Target, an ArsR family transcriptional regulator: MAKTKTREITITESKGSFVLFKKPKSKKGKYDFEGLSALRKLLSNERAKIIHVIKTKSPKSIYELSKMLERDFKSVSSDIHLLERFGFVELVAEKTKKRVRHKPEIAVDNIIINVKI

Starting design, a 67-residue minibinder: DDALVLAIDRVWRKLERIVDAQGDPAKKKEIDKLSDGLFNALDNSPPEEYMAIFEEYKAWAIDIINQ

In silico complex, binder last:
């Protein structure tokens, strides 16, 4: 059972911009602008609603989540896959009959954002 | 390709509304299983396969509607 209760993220000022620092396991440190874009989306009211609906209604699939949100599937799937890459959401594989379904679940209880000046 | 998934999504929701209007719980259960399968397959397949996948699921949905 892999459960992460707190996810810590560092945003660093660099040459007049704030950037997300991502430390690869086996590579040199690197800023992740795509991941920063996903983090910015997470902090909007629209993305807070995604987290809220997953927590309160427990959708069985990304498609069911998209119907609950009254949004198209691709838009919701894109948001979920970006959040999953960040570790805020995980997609739990459920074997139903002879196929696999991915259920979105919240992976963290807390997010800590450090802004390094 | 995002436009194609959007179009499939819109057509599929119309098929679901047809099933819902029929008021048959067994058909509803069947279409819900197909819905999950379709969008999972689209999410895990390259774009050149989307129409073939959709046409197969659409045929199954039409069979359910005509039961």
């Amino acid at each position: 059972m892999a459960k992460t209760k707190t996810r810590e993220i560092t945003i660093t000022e660099s040459k007049g911009s704030f950037v997300l620092f991502k430390k690869p396991k086996s590579k040199k440190g690197k800023y992740d602008f795509e991941g920063l874009s996903a983090l910015r989306k997470l902090l909007s009211n629209e993305r807070a609603k995604i987290i809220h609906v997953i927590k309160t209604k427990s959708p069985k699939s990304i498609y069911e989540l998209s119907k609950m949100l009254e949004r198209d599937f691709k838009s919701v799937s894109s948001d979920i896959h970006l959040l999953e890459r960040f570790g805020f959401v995980e997609l739990v594989a459920e074997k139903t009959k002879k196929r696999v379904r991915h259920k979105p679940e919240i992976a963290v209880d807390n997010i800590i954002i450090n802004v390094k000046i | 390709d995002d436009a194609l998934v959007l179009a499939i999504d819109r057509v599929w929701r119309k098929l679901e509304r047809i099933v819902d209007a029929q008021g048959d719980p067994a058909k509803k259960k069947e279409i819900d299983k197909l819905s999950d399968g379709l969008f999972n397959a689209l999410d895990n397949s390259p774009p050149e396969e989307y129409m073939a996948i959709f046409e197969e699921y659409k045929a199954w949905a039409i069979d359910i509607i005509n039961q």

The site is a mostly helical patch running from target S61 to H81, plus a neighboring strand that carries V100, R101 and H102. It offers two aromatic rings, Y63 and F73, among polar and charged side chains. The binder has three helices and meets the site mainly with the first two. All structures and outcomes here are computed, not measured, so experiments could tell a different story.

Each candidate is built on the current lead and compared with it, beginning with the starting design. Changes always refer to binder positions.

The first candidate is E16L, in helix 1. Binder E16 lies against target Y63, hydrogen bonds to it, and forms a salt bridge with target K67. Going by the prediction, E16L probably leaves the binder holding the target less tightly. No reliable pose emerges, so the new contacts are unknown. Leucine can supply neither the hydrogen bond nor the charge, which is the likely cost, and E16 stays.

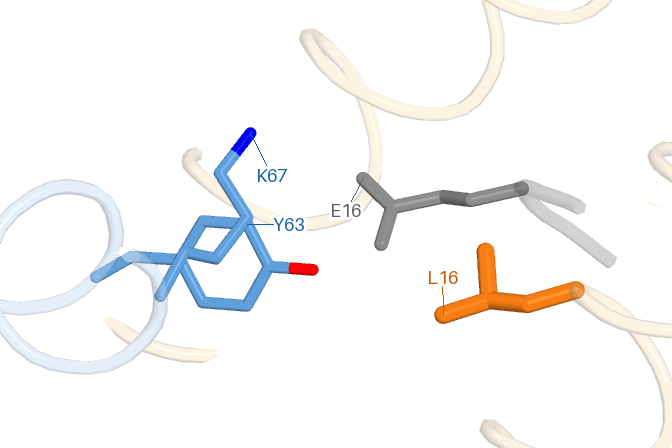
Binder change E16L, with the old side chain in gray, the new one in orange, and target Y63 and K67 in blue. Dashes in these pictures mark polar contacts in a single prediction; the text goes by what most predictions agree on, which may be fewer bonds.

V5F puts a large ring on helix 1, where the valine only grazes target F73 and K74. Predicted binding with V5F worsens, and the change is dropped. The model cannot place this candidate with confidence. There may be too little room for phenylalanine, although the faint contacts of the valine do not settle the matter.

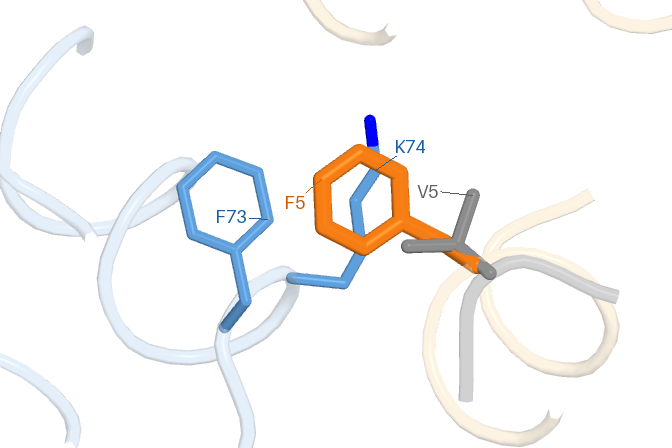
V5F laid onto the earlier design's pose, beside target F73 and K74.

F39H is in helix 2, where the phenylalanine rests against both target rings, Y63 and F73. Where this change is made, the binder's computed affinity slips, so F39 is kept. The bound arrangement is uncertain, but histidine is smaller and more polar than phenylalanine and is presumably a poorer partner for an aromatic surface.

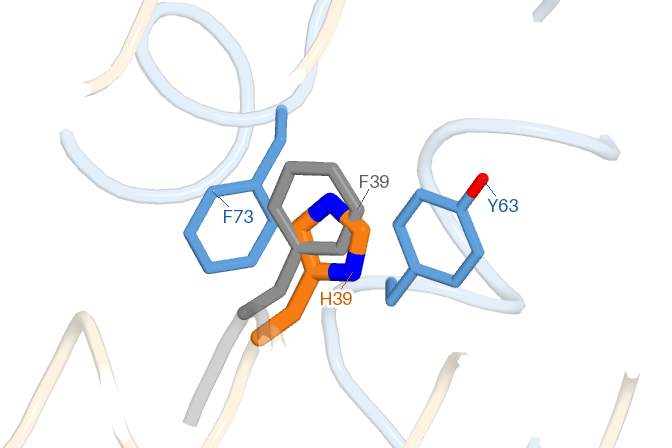
A close-up of F39H with target Y63 and F73.

R13V replaces a helix 1 arginine that hydrogen bonds to target S66 and to the backbone of target R71. Owing to R13V, the modelled complex weakens, and the starting design remains the current lead. There is no trustworthy pose to inspect. A short, nonpolar valine cannot make either bond, and its branched side chain is also less comfortable in a helix, so both effects may contribute.

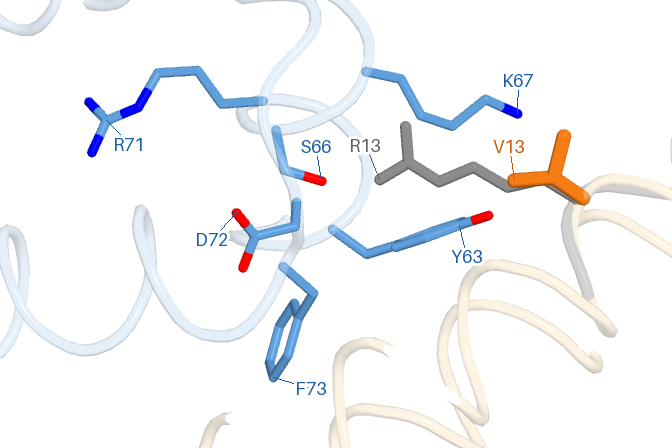
R13V overlaid on the earlier design's pose, with target residues including S66, K67 and R71.

D9E adds a methylene to a helix 1 aspartate that hydrogen bonds to the backbone of target F73. D9E is predicted to leave the binder gripping the target more tightly, and this candidate becomes the current lead. Binder E9 keeps the backbone bond and now also nestles against target Y63, D72 and F73. That extra packing seems to outweigh two drawbacks: E9 sits near the like charge of target D72, and binder R13 loses its hydrogen bonds to target S66 and R71.

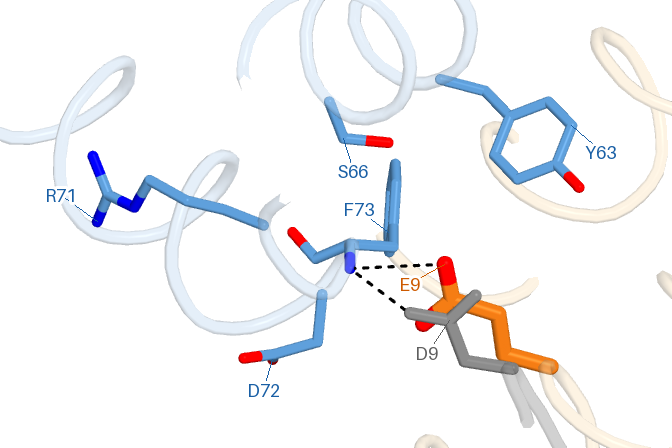
D9E shown with target Y63, S66, R71, D72 and F73.

R13D reverses the charge of a residue that now only brushes target Y63, S66, K67 and R71. Binding with R13D is expected to worsen sharply, so the arginine stays. No dependable pose is available. One plausible reading is that aspartate between binder E9 and E16 lines up negative charges on successive helical turns, disturbing the side chains that engage the target. Light contact does not make a position free to change.

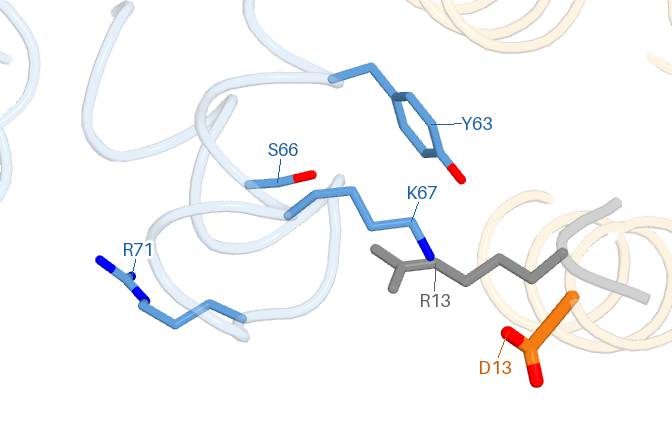
R13D alongside target Y63, S66, K67 and R71.

F39Y adds a hydroxyl to the binder ring that sits against target Y63 and F73. Where F39Y is made, predicted affinity falls steeply, and the current lead is unchanged. The model finds no convincing placement. As with histidine, the likely trouble is a polar group in a nonpolar contact, and here the extra length may also crowd the target.

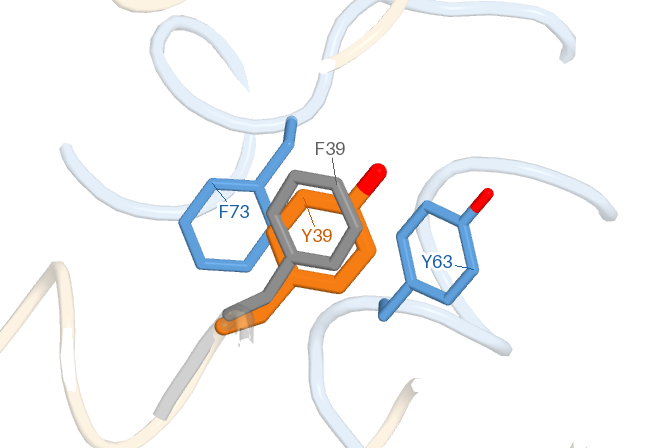
F39Y superimposed on the earlier design's pose, with target Y63 and F73.

W60E is in helix 3, where the tryptophan leans on R99 in a target loop. Owing to W60E, the complex is predicted to strengthen, and the change joins D9E in the current lead. Binder E60 forms a salt bridge with target R99, and binder N40 picks up packing against target R101. The inference is that R99 is better served by an opposite charge than by a large ring.

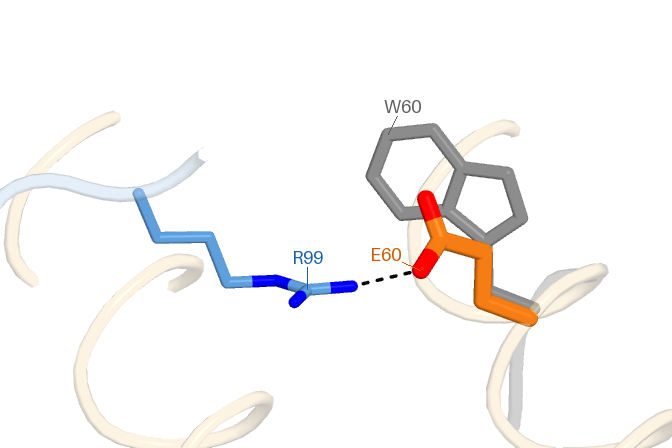
A close view of W60E and target R99.

N40Y alters a helix 2 asparagine that hydrogen bonds to target H102 and the backbone of target V100 while touching R101. By the model's estimate, N40Y probably leaves the binder holding on about as tightly, and it is not carried forward. The tyrosine lies along target V100, R101 and H102 without either hydrogen bond. Broader packing appears to roughly repay the lost polar contacts.

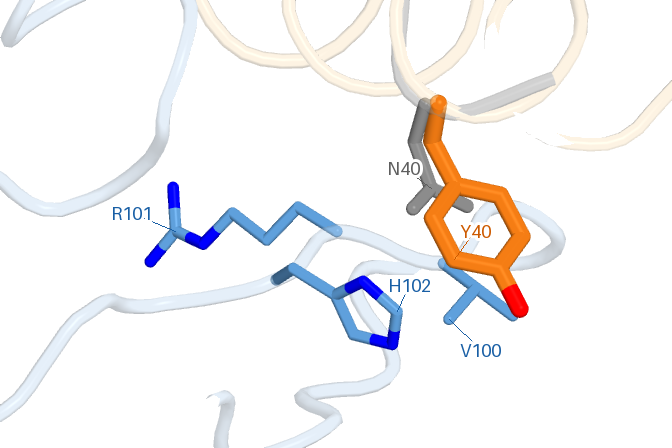
N40Y beside target V100, R101 and H102.

E9R swaps the charge of the glutamate that contacts target Y63, D72 and F73 and bonds to the F73 backbone. Computed binding with E9R worsens greatly, so E9 is retained. The pose is unresolved. Pairing an arginine with target D72 looks attractive on paper, but aspartate and glutamate can both accept a hydrogen bond from a backbone NH, and an arginine side chain cannot. That bond may matter more than the nearby charge.

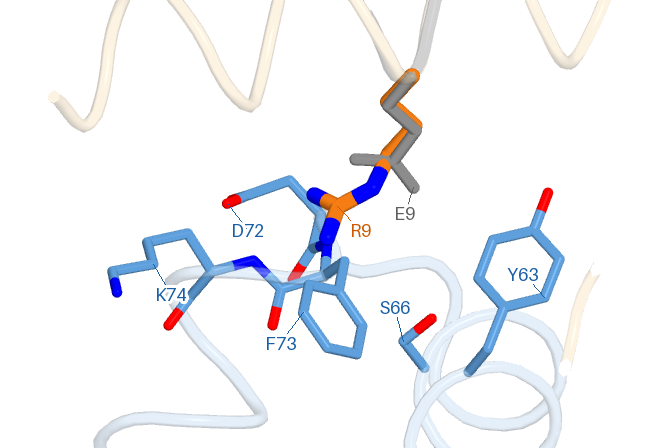
E9R laid onto the earlier design's pose, with target residues including Y63, D72 and F73.

R13W+S35V changes both main helices. Binder R13 skims target Y63, S66, K67 and R71, while binder S35 sits against target Y63. Where this pair is introduced, modelled affinity drops a long way, and neither change is kept. No credible pose results. Both replacements add bulk near target Y63 and could crowd it, but their separate effects cannot be told apart.

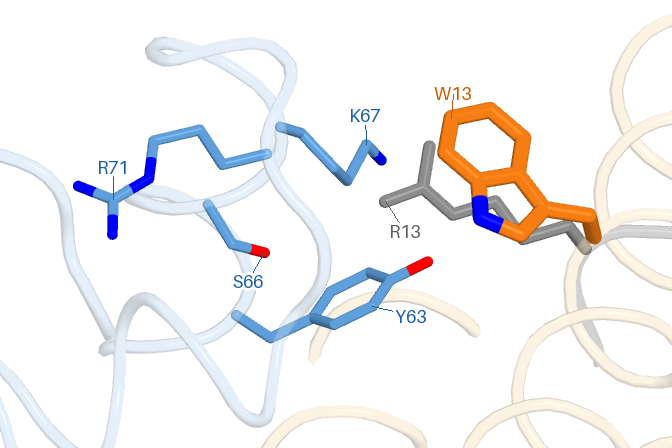
The R13W change with target Y63, S66, K67 and R71.

D2E lengthens an aspartate near the start of helix 1 that rests on target K74. With D2E, the predicted complex stays about as strong as before, and the current lead keeps D2. Binder E2 touches the same lysine and gains nothing new, which suggests that either acid serves here.

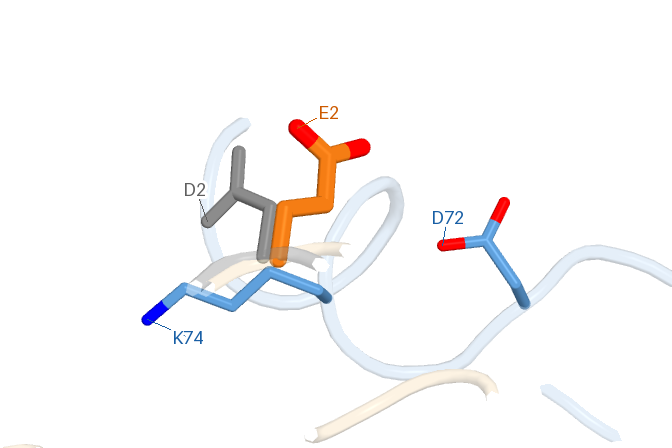
D2E shown with target D72 and K74.

D2A+F39D replaces both the aspartate beside target K74 and the phenylalanine against target Y63 and F73. The pair is expected to leave the binder attached far less tightly, and it is set aside. The model cannot settle on a bound arrangement. Given the other results at binder position 39, a charge against the target's rings is the natural suspect, though neither change is tested alone.

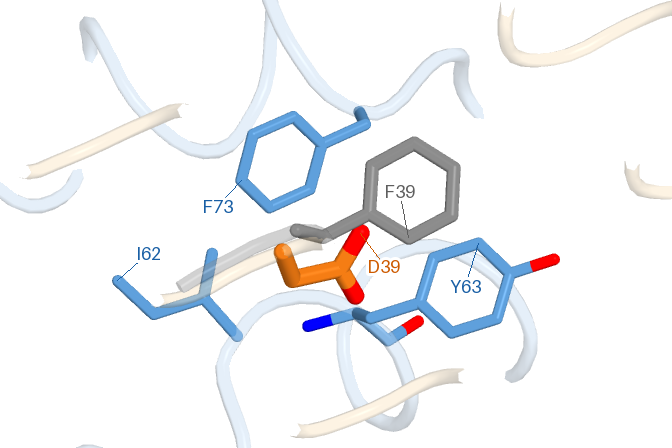
F39D overlaid on the earlier design's pose, with target I62, Y63 and F73.

N40M replaces the asparagine that bonds to target H102 and the V100 backbone and contacts target R101. Predicted binding with N40M worsens, so the current lead stands. Methionine touches target V100 and H102, but both hydrogen bonds and the R101 contact are gone. Tyrosine keeps that contact, which may be why it breaks even and methionine does not.

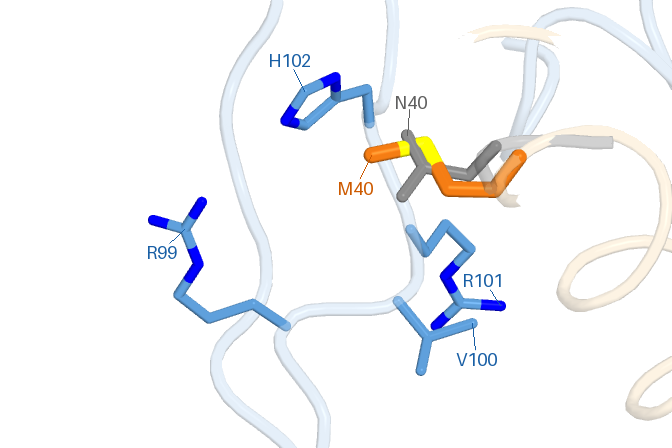
A close-up of N40M with target R99, V100, R101 and H102.

K33D+N40D places two acids on helix 2. Binder K33 sits near the like charge of target K97, and binder N40 meets target V100, R101 and H102 as before. Owing to the pair, the computed complex strengthens, and both changes enter the current lead. Binder D33 forms a salt bridge with target R101. Binder D40 lies against target R101 and H102 and hydrogen bonds to both the side chain and backbone of H102, giving up the V100 bond. A better charge match to this basic region is the likely reason, but the gain cannot be assigned to either change individually.

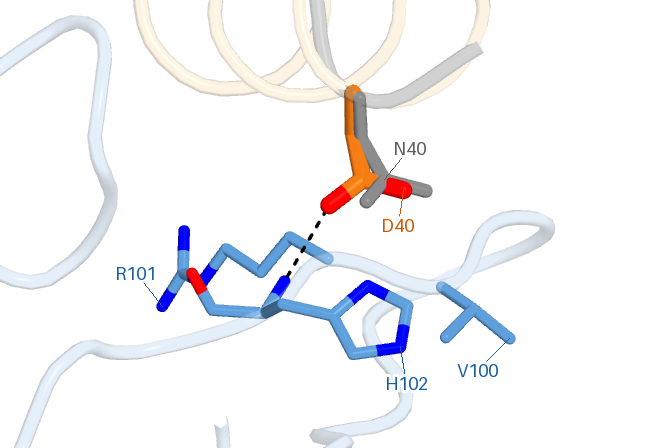
The N40D change alongside target V100, R101 and H102.

S35T adds a methyl group to the helix 2 serine lying against target Y63. Where S35T is made, the binder's expected affinity slips, and serine is kept. Threonine still touches target Y63, and binder V5 gains packing on target K74, so the contacts do not explain the loss. A branched side chain may simply fit less well here.

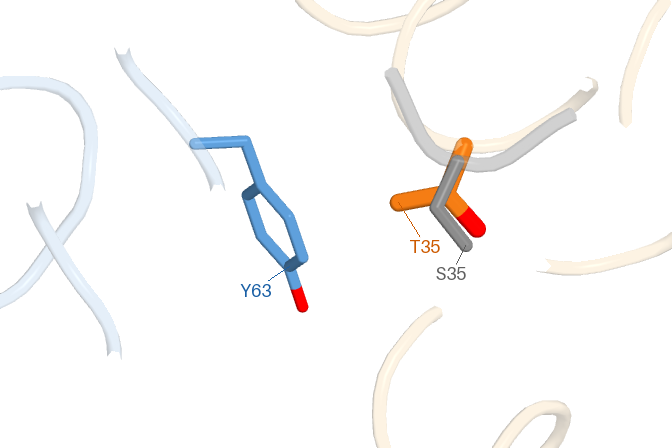
S35T next to target Y63.

F39L puts an aliphatic side chain in place of the ring that meets target Y63 and F73. Owing to F39L, the modelled complex weakens substantially, and F39 stays. Leucine still reaches both target residues, so the partners alone do not account for the drop. Presumably hydrophobicity is not enough, and the broad, flat face of phenylalanine matters too.

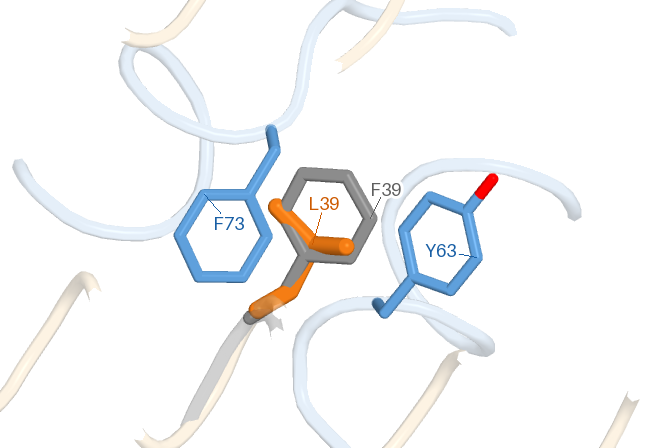
A close view of F39L with target Y63 and F73.

The best design overall carries D9E+K33D+N40D+W60E. It has a confidently modelled interface and is predicted to bind far better than the starting design.

Its sequence: DDALVLAIERVWRKLERIVDAQGDPAKKKEIDDLSDGLFDALDNSPPEEYMAIFEEYKAEAIDIINQ

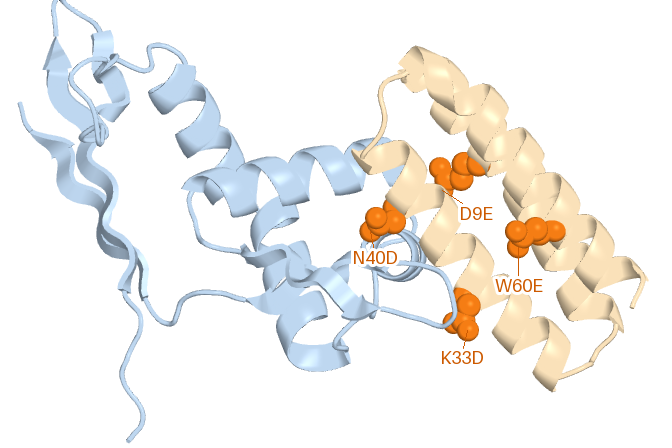
The whole final complex, with the target in pale blue, the binder in pale orange, and the side chains that differ from the starting design as orange spheres.

The predictions favor a binder built around target Y63 and F73, with phenylalanine at binder position 39 against both rings. Histidine, tyrosine and leucine all fare worse there. Beside it, the predictions favor a small serine at position 35 and a glutamate at position 9, long enough to touch both rings while bonding to the target F73 backbone. Binder R13 and E16 are best left long and charged: in the best design, each hydrogen bonds to target Y63, R13 rests on target K67, and E16 forms a salt bridge with that lysine.

Around that center, the predictions favor acids facing the target's basic loop and strand. Binder D33 and D36 pair with target R101, binder E60 pairs with target R99, and binder D40 hydrogen bonds to target H102. Binder D43 bonds to target S77 and H81, and binder Y57 to target R99, although these two, like D36, are never varied. There is some latitude for glutamate at binder position 2, and tyrosine does about as well as asparagine at 40. The things to avoid are a positive charge at binder position 9, an acid or valine at 13, leucine at 16, methionine at 40, extra bulk at 5 or 35, and any loss of the plain aromatic ring at 39.